The target is a YbgC/YbaW family acyl-CoA thioester hydrolase from Haloferula.

Target sequence: MNTPAIEIQHLVEFHETDMAGIVHFSNFFRYMEKCEHALARQLDPTGTHFSPESESLWPRVHASCDFHSPARFGDILIIRQFVTRIGDRSITYRFEIQEKAHLCMVATGQLVLAHAKKVHGVLQPQPLPDAIRSLLEPLRIDH

Starting minibinder sequence: SEKERYVETVELDGKTYTATQEGEYDPDKNRLTFDNYLTDKDGNRIDPDSPIFEGFLKYLILQ

Co-folded model of the target and the binder:
């Protein structure tokens, strides 16, 4: 059993659901982003690298989500994030989204982030900051 | 599957590449994908960690 880098819970609200009370697919990317931001705050509490005030930017070059079973209004979702790859200029995260009451897998997802930084006022791709690489490396899992 | 694609030719370091932004729903896999990638003239995708990706990332940001 792989240890997630972070685990959060999310209560499904009515506005996240369609007329049948089922979570609309686009919201799963919002759930992954919520979890991504929670990890970023944990790793980078001063916001040096991941905050909007940072000179670093993290464009998403890939995002995907596989939908396994529906989530409904009032469900509590357990969202787990894993660090699966740390490249020279990129990070790959994987996500598991589980419904809490029945322990069923609702969705699995992936995000690939690239790093860019302003250099002399011009935005340029850069290797991962050493501080971020050092914090992520112990969290990386094989997969 | 259903795809939405935006495709553009770009020059990076004196060479021509194809930049693609696409969203796809694959009903067989029940998967939604959003992807931004660069391919060379032979159709090979450029690894995000390669040096040529620097020009591609700048292109993406200017969109």
């Amino acid at each position: 059993m792989n240890t997630p880098a972070i685990e959060i819970q999310h209560l499904v609200e009515f506005h996240e659901t369609d007329m049948a009370g089922i979570v609309h697919f686009s919201n799963f990317f919002r759930y992954m982003e919520k979890c991504e931001h929670a990890l970023a705050r944990q790793l980078d509490p001063t916001g040096t690298h991941f905050s909007p005030e940072s000179e670093s930017l993290w464009p998403r070059v890939h995002a995907s989500c596989d939908f396994h079973s529906p989530a409904r209004f009032g469900d509590i979702l357990i969202i787990r994030q894993f660090v699966t790859r740390i490249g020279d200029r990129s990070i790959t995260y994987r996500f598991e989204i589980q419904e809490k009451a029945h322990l069923c897998m609702v969705a699995t997802g992936q995000l690939v982030l690239a790093h860019a930084k302003k250099v002399h006022g011009v935005l340029q791709p850069q290797p991962l900051p050493d501080a971020i690489r050092s914090l992520l490396e112990p969290l990386r899992i094989d997969h | 599957s259903e795809k939405e694609r935006y495709v553009e030719t770009v020059e990076l370091d004196g060479k021509t590449y194809t930049a693609t932004q696409e969203g796809e729903y694959d009903p067989d896999k029940n998967r939604l994908t959003f992807d931004n990638y660069l391919t060379d003239k032979d159709g090979n995708r450029i690894d995000p960690d390669s040096p040529i990706f620097e020009g591609f990332l700048k292109y993406l940001i200017l969109q």

All structures and binding effects described here are computed predictions, not measurements.

The first mutant changes the binder's T to N at position 33, in strand 3, and L to K at position 57, in the helix. T33 rests against target S64, and binder L57 against target A114 and P125. Its predicted affinity is far lower than that of the starting design, which remains the incumbent. No reliable binding pose emerges, plausibly because lysine brings a charge to a nonpolar patch, although N33 may contribute.

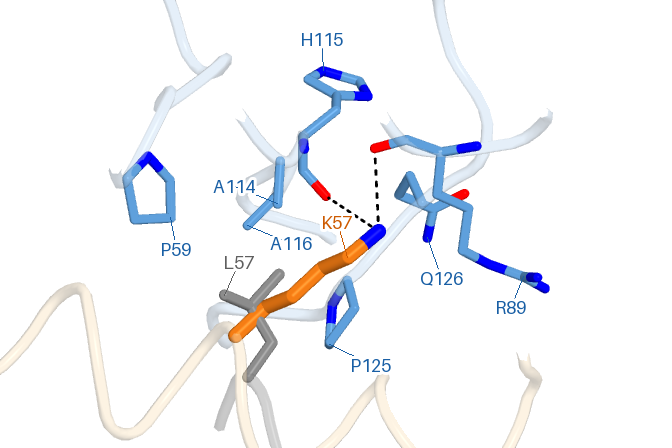
L to K at position 57 near target A114 and P125, with the old side chain gray, the new one orange and target residues blue. Only one of the repeated predictions is pictured each time, with dashes for its possible hydrogen bonds; the description keeps to bonds found in a majority of the models.

The next mutant carries T to L at position 33 and D to M at position 35. In the incumbent, T33 meets target S64, while D35 only grazes target V61 and H62. Under these substitutions, the interface is predicted to weaken. The binder cannot be placed with confidence, and one possibility is that this face of the strand suits small polar residues.

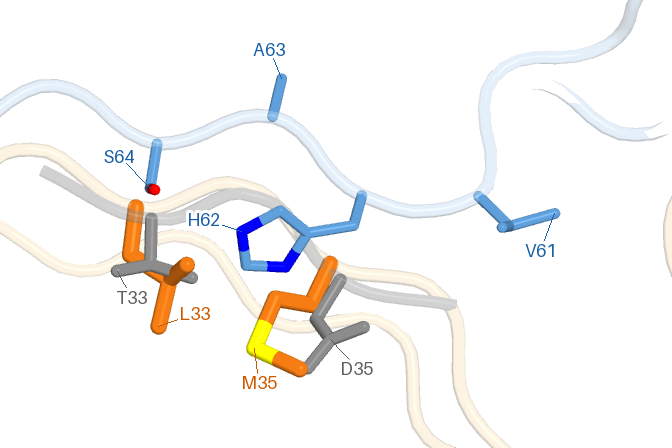
T to L at position 33 and D to M at position 35, with target V61, H62 and S64.

Two helix substitutions follow, K to R at position 58 and I to V at position 61. K58 brushes target V122 and L123, and I61 lies against L123. The pair is predicted to spare affinity, and the incumbent stays. R58 contacts target L123 and hydrogen-bonds to its backbone, while binder V61 touches target L57 and L123, but these added contacts bring no evident gain.

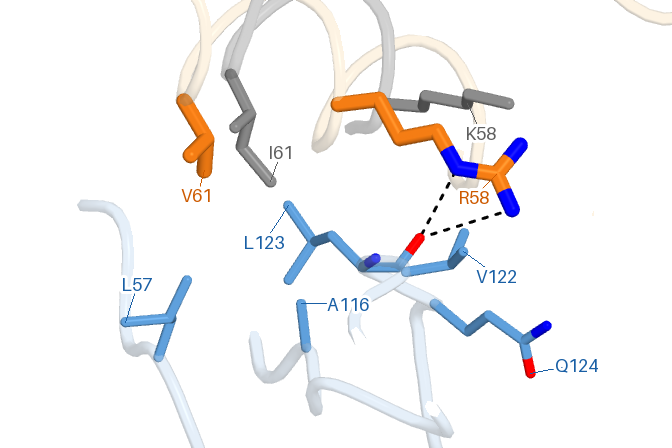
I to V at position 61 and K to R at position 58, with target L57, V122 and L123.

Another mutant combines N to W at position 30, F to L at position 34 and D to N at position 49. N30 and F34 form backbone hydrogen bonds with target F67 and A63, respectively, and F34 also meets target F29. The loop residue D49 forms a salt bridge with target R85 and hydrogen bonds with target D88, R89 and S90. In the model, the combination hurts binding severely. No dependable pose remains. Losing the charge of D49 is a plausible cause, but it is not isolated.

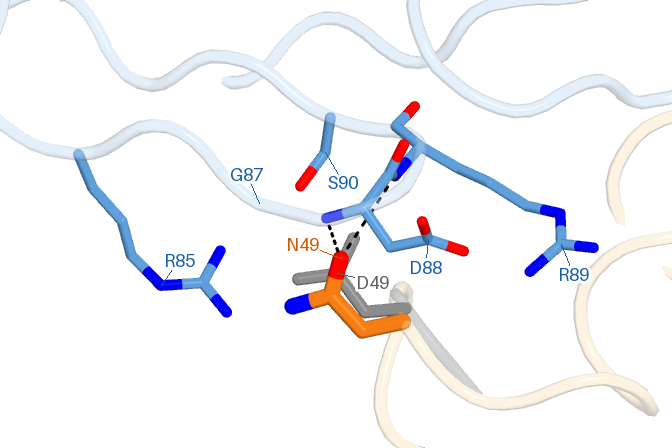
D to N at position 49, with target R85 and G87 to S90.

In the helix, E to N at position 54 is paired with K to I at position 58. E54 forms a salt bridge with target R89 and touches P125, whereas K58 skims target V122 and L123. The predicted result is a neutral change, which is not carried forward. N54 keeps the P125 contact and I58 finds no steady partner, suggesting that the salt bridge is dispensable in this setting.

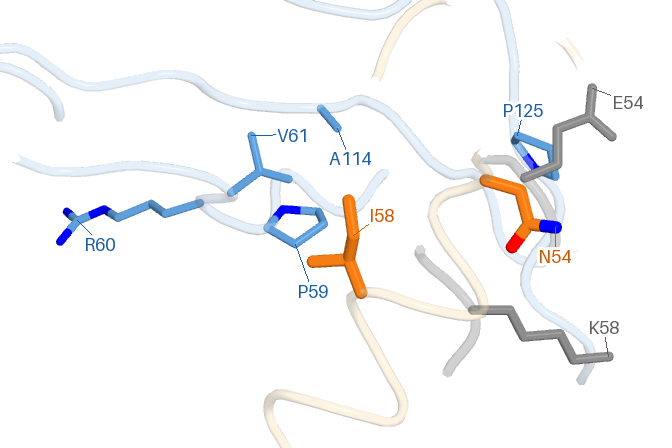
K to I at position 58 and E to N at position 54, with the old binder overlaid on the new pose near target P59, A114 and P125.

In strand 3, R to Q at position 31 accompanies N to I at position 36. R31 forms a salt bridge with target D66, and N36 hydrogen-bonds to the backbone of target R60 and V61. These substitutions are expected to lower affinity sharply. The complex is no longer modelled reliably, perhaps because glutamine lacks the charge and isoleucine cannot form side-chain hydrogen bonds.

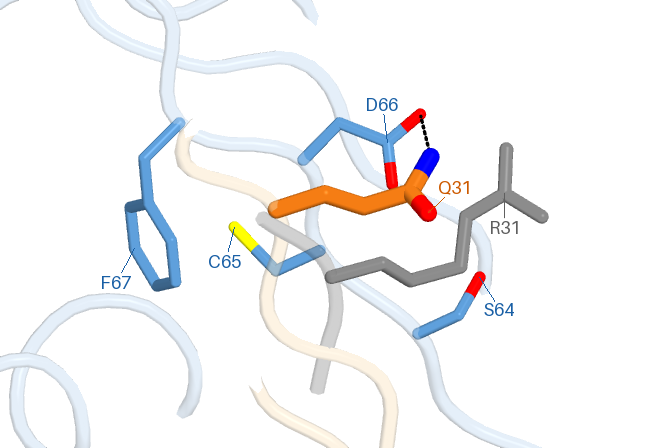
R to Q at position 31, with target S64 to F67.

The next substitutions are R to W at position 31 and F to H at position 34, replacing the partners of target D66 and F29. Computed affinity appears much lower than the incumbent's. The pose is uncertain, and likely causes are the lost charge pair and a more polar ring facing F29.

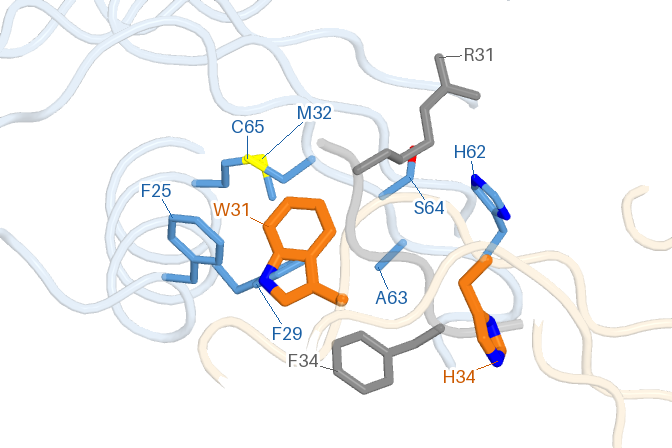
F to H at position 34 and R to W at position 31, overlaid on the earlier design's pose near target F25, F29 and H62 to C65.

A triple mutant has L to Q at position 32, D to H at position 35 and N to A at position 36. L32 sits against target F29 and F67, D35 lightly touches target V61 and H62, and N36 bonds to the target backbone at R60 and V61. The modelled interface becomes weaker. No trustworthy pose results. Polar glutamine may suit the aromatic patch poorly, and alanine gives up a hydrogen-bonding side chain.

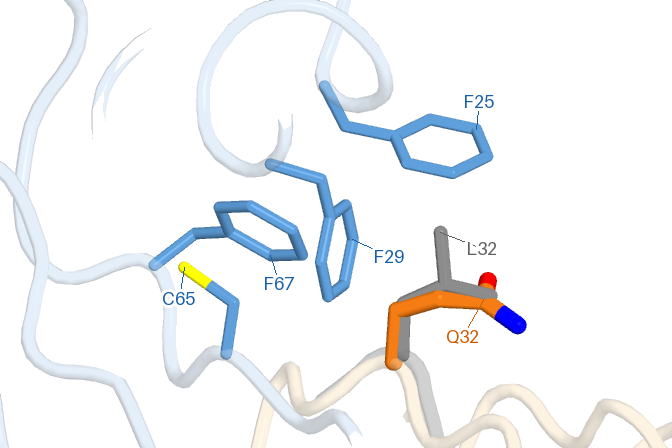
L to Q at position 32, with target F25, F29 and F67.

D to R at position 35 is then combined with E to Q at position 54. D35 lies at the margin of target V61 and H62, and E54 pairs with target R89. The substitutions compromise predicted affinity, leaving the binder's placement unresolved. Since an uncharged residue is tolerated at position 54 in an earlier mutant, R35 is the likelier cause.

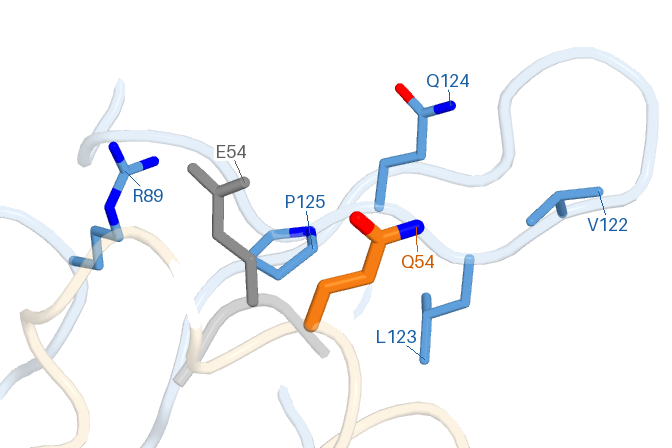
E to Q at position 54, with target R89, L123 and P125.

A further mutant brings together Y to I at position 25, R to I at position 31 and E to L at position 54. Y25, in strand 2, just reaches target F25, while R31 and E54 pair with target D66 and R89. Evaluated computationally, the set greatly harms binding. It yields no credible pose. Neither salt bridge can form, and the repeated losses when R31 is replaced suggest that its bridge matters.

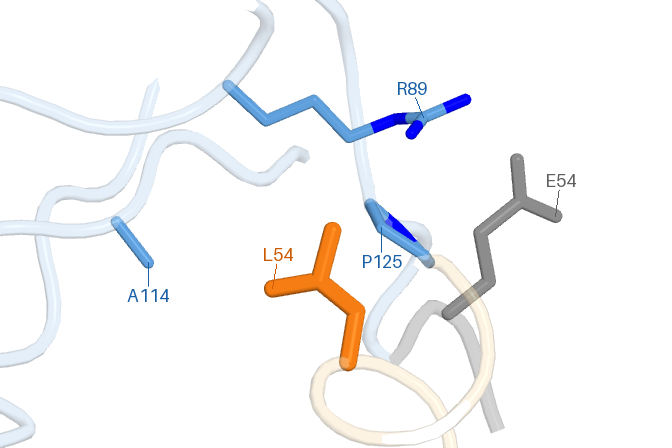
E to L at position 54, with target R89, A114 and P125.

F to Y at position 34 comes with K to N at position 58. F34 contacts target F29 and A63, and K58 lies loosely beside target V122 and L123. Overall, the prediction is neutral, and the starting design remains the incumbent. Y34 preserves both contacts, suggesting that a similar aromatic ring suffices, and N58 only grazes L123. Elsewhere, binder D35 settles against target H62, while N36 and D49 lose hydrogen bonds involving target R60 and R89, respectively.

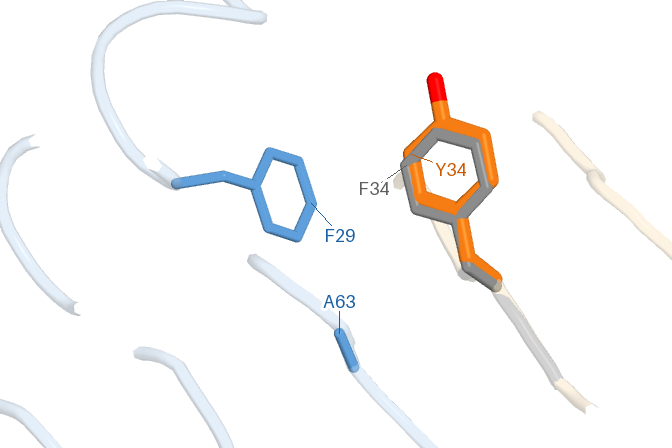
F to Y at position 34, with target F29 and A63.

The next mutant carries E to D at position 54 and K to L at position 58. E54 engages target R89 and P125, while K58 makes only glancing contact with target V122 and L123. The pair is expected to raise affinity greatly, and this mutant becomes the incumbent. D54 keeps both contacts, L58 nestles against target L123 and P125, and a hydrogen bond from binder N36 shifts from the backbone of target R60 to that of V61. The added nonpolar packing may explain the gain. However, isoleucine at position 58 makes no steady contact in an earlier mutant, so leucine's shape or the shorter acid at position 54 may also matter.

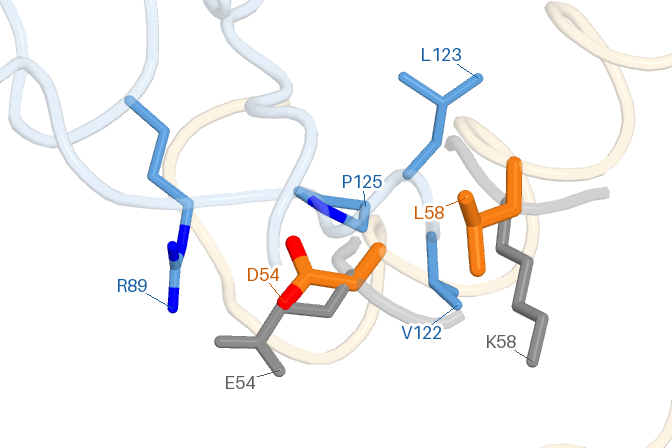
E to D at position 54 and K to L at position 58, with target R89, L123 and P125.

On this background come E to I at position 11, D to E at position 28 and I to M at position 61. E11, in strand 1, and D28, in a loop, have no stable target contact, whereas I61 touches target P59 and L123. Predicted affinity is higher than the incumbent's, and all three substitutions are carried forward. Positions 11 and 28 still lack a partner, but M61 reaches target L57 and A116 as well as P59 and L123. Its long, flexible side chain probably fits this nonpolar patch better, though the other substitutions could act indirectly.

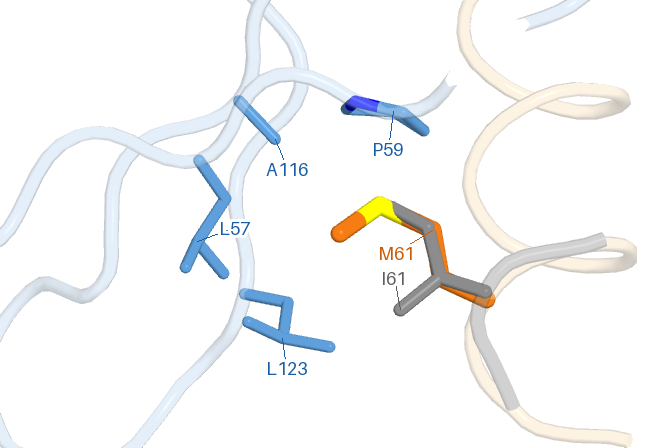
I to M at position 61, with target L57, P59, A116 and L123.

N to L at position 30 is next paired with L to V at position 32. N30 hydrogen-bonds to target F67, and L32 lies against target F29 and F67 while pairing with the C65 backbone. The interface is predicted to become neither stronger nor weaker, so the incumbent stands. L30 touches target F67, V32 meets target F25 and F29, and binder D35 loses its packing with target H62. The backbone pairing survives at both substituted positions, which may explain the tolerance.

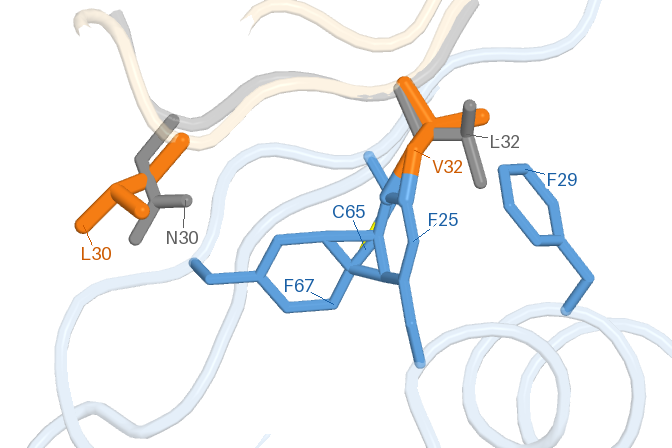
L to V at position 32 and N to L at position 30, with target F25, F29, C65 and F67.

Three adjacent substitutions follow: F to A at position 34, D to L at position 35 and N to L at position 36. In the incumbent, F34 meets target F29, D35 hydrogen-bonds to target H62, and N36 bonds to the backbone of target V61. Together they severely compromise predicted affinity. The model finds no convincing pose, plausibly because the strand loses an aromatic ring and two polar side chains at once.

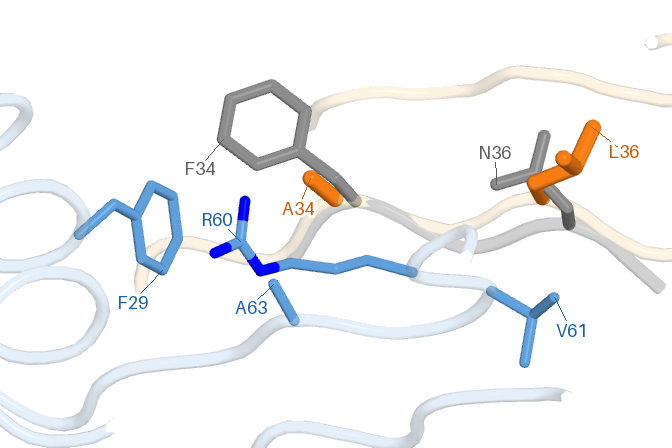
F to A at position 34 and N to L at position 36, with target F29, R60, V61 and A63.

Another mutant has L to W at position 32 and D to R at position 47. L32 contacts target F29 and F67, and the loop residue D47 forms a salt bridge with target R85. The calculation indicates that the pair hurts binding badly. The bound arrangement is unclear, but tryptophan may crowd the aromatic patch and arginine may repel R85.

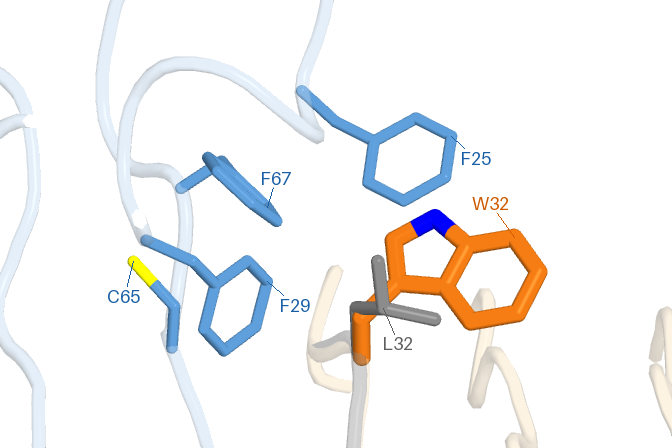
L to W at position 32, with target F25, F29 and F67.

In the helix, P to A at position 51 joins D to W at position 54. P51 rests on target R89, and D54 pairs with that arginine and touches target P125. The predicted outcome is a large setback, with no well-defined pose. Because asparagine is tolerated at position 54, tryptophan's bulk or the loss of proline seems a better explanation than charge alone.

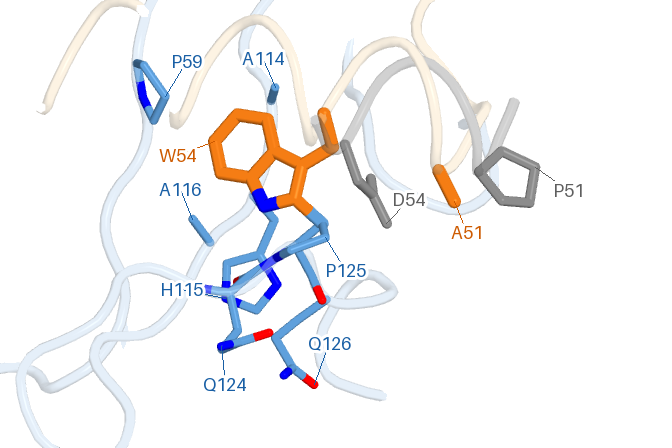
D to W at position 54 and P to A at position 51, with target P59, A114 and P125.

D to S at position 47 is combined with L to A at position 62. D47 pairs with target R85, and L62, in the helix, scarcely reaches target L123. These substitutions are expected to raise affinity, and the mutant becomes the incumbent. Neither new residue holds a steady target contact, so the contacts do not explain the gain. Binder D49 still supplies a salt bridge to target R85.

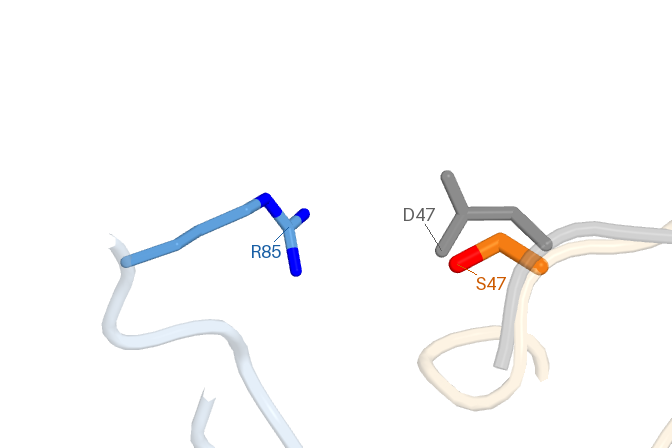
D to S at position 47, with target R85.

This mutant is the best design overall, with a confidently modelled interface and predicted binding far better than at the start. It carries the new residues I11, E28, S47, D54, L58, M61 and A62.

Final sequence: SEKERYVETVILDGKTYTATQEGEYDPEKNRLTFDNYLTDKDGNRISPDSPIFDGFLLYLMAQ

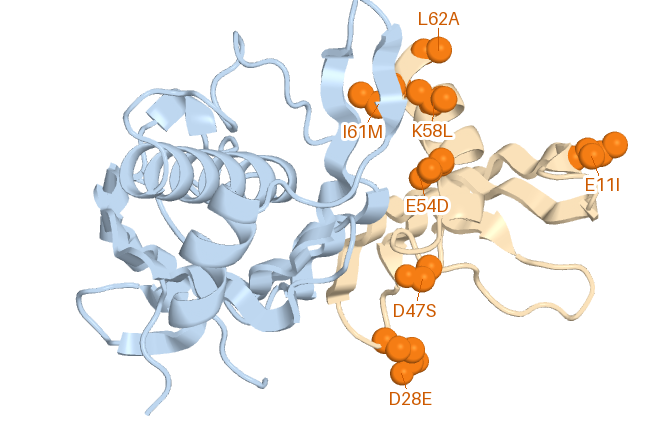
The whole final complex, with the target pale blue, the binder pale orange and side chains that differ from the start as orange spheres.

The predictions favor a binder whose strand, at positions 30 to 36, pairs backbone to backbone with target V61 to F67. Toward target F29, they favor a moderately sized aliphatic residue at position 32 (L or V) and an aromatic ring at position 34 (F or Y), while position 30 accepts N or L. They also favor retaining R31 opposite target D66, T33 beside S64, D35 beside H62 and N36 at the V61 backbone. In the binder's loop, D49 anchors target R85 and the D88 to S90 segment, whereas an acid at position 47 is unnecessary. In the helix, the preferred combination is P51 and a short acid at position 54 beside target R89, with nonpolar F53, L57, L58 and M61 covering the target surface formed by L57, P59, V61, A114, A116, L123 and P125.

The predictions disfavor mutants with glutamine or tryptophan at binder position 32, leucine, histidine or alanine at 34, arginine at 47, asparagine at 49, glutamine, leucine or tryptophan at 54, or lysine at 57. The same holds for every tested replacement of R31, T33, D35 or N36. Because each mutant carries several substitutions, these preferences for single positions remain inferences.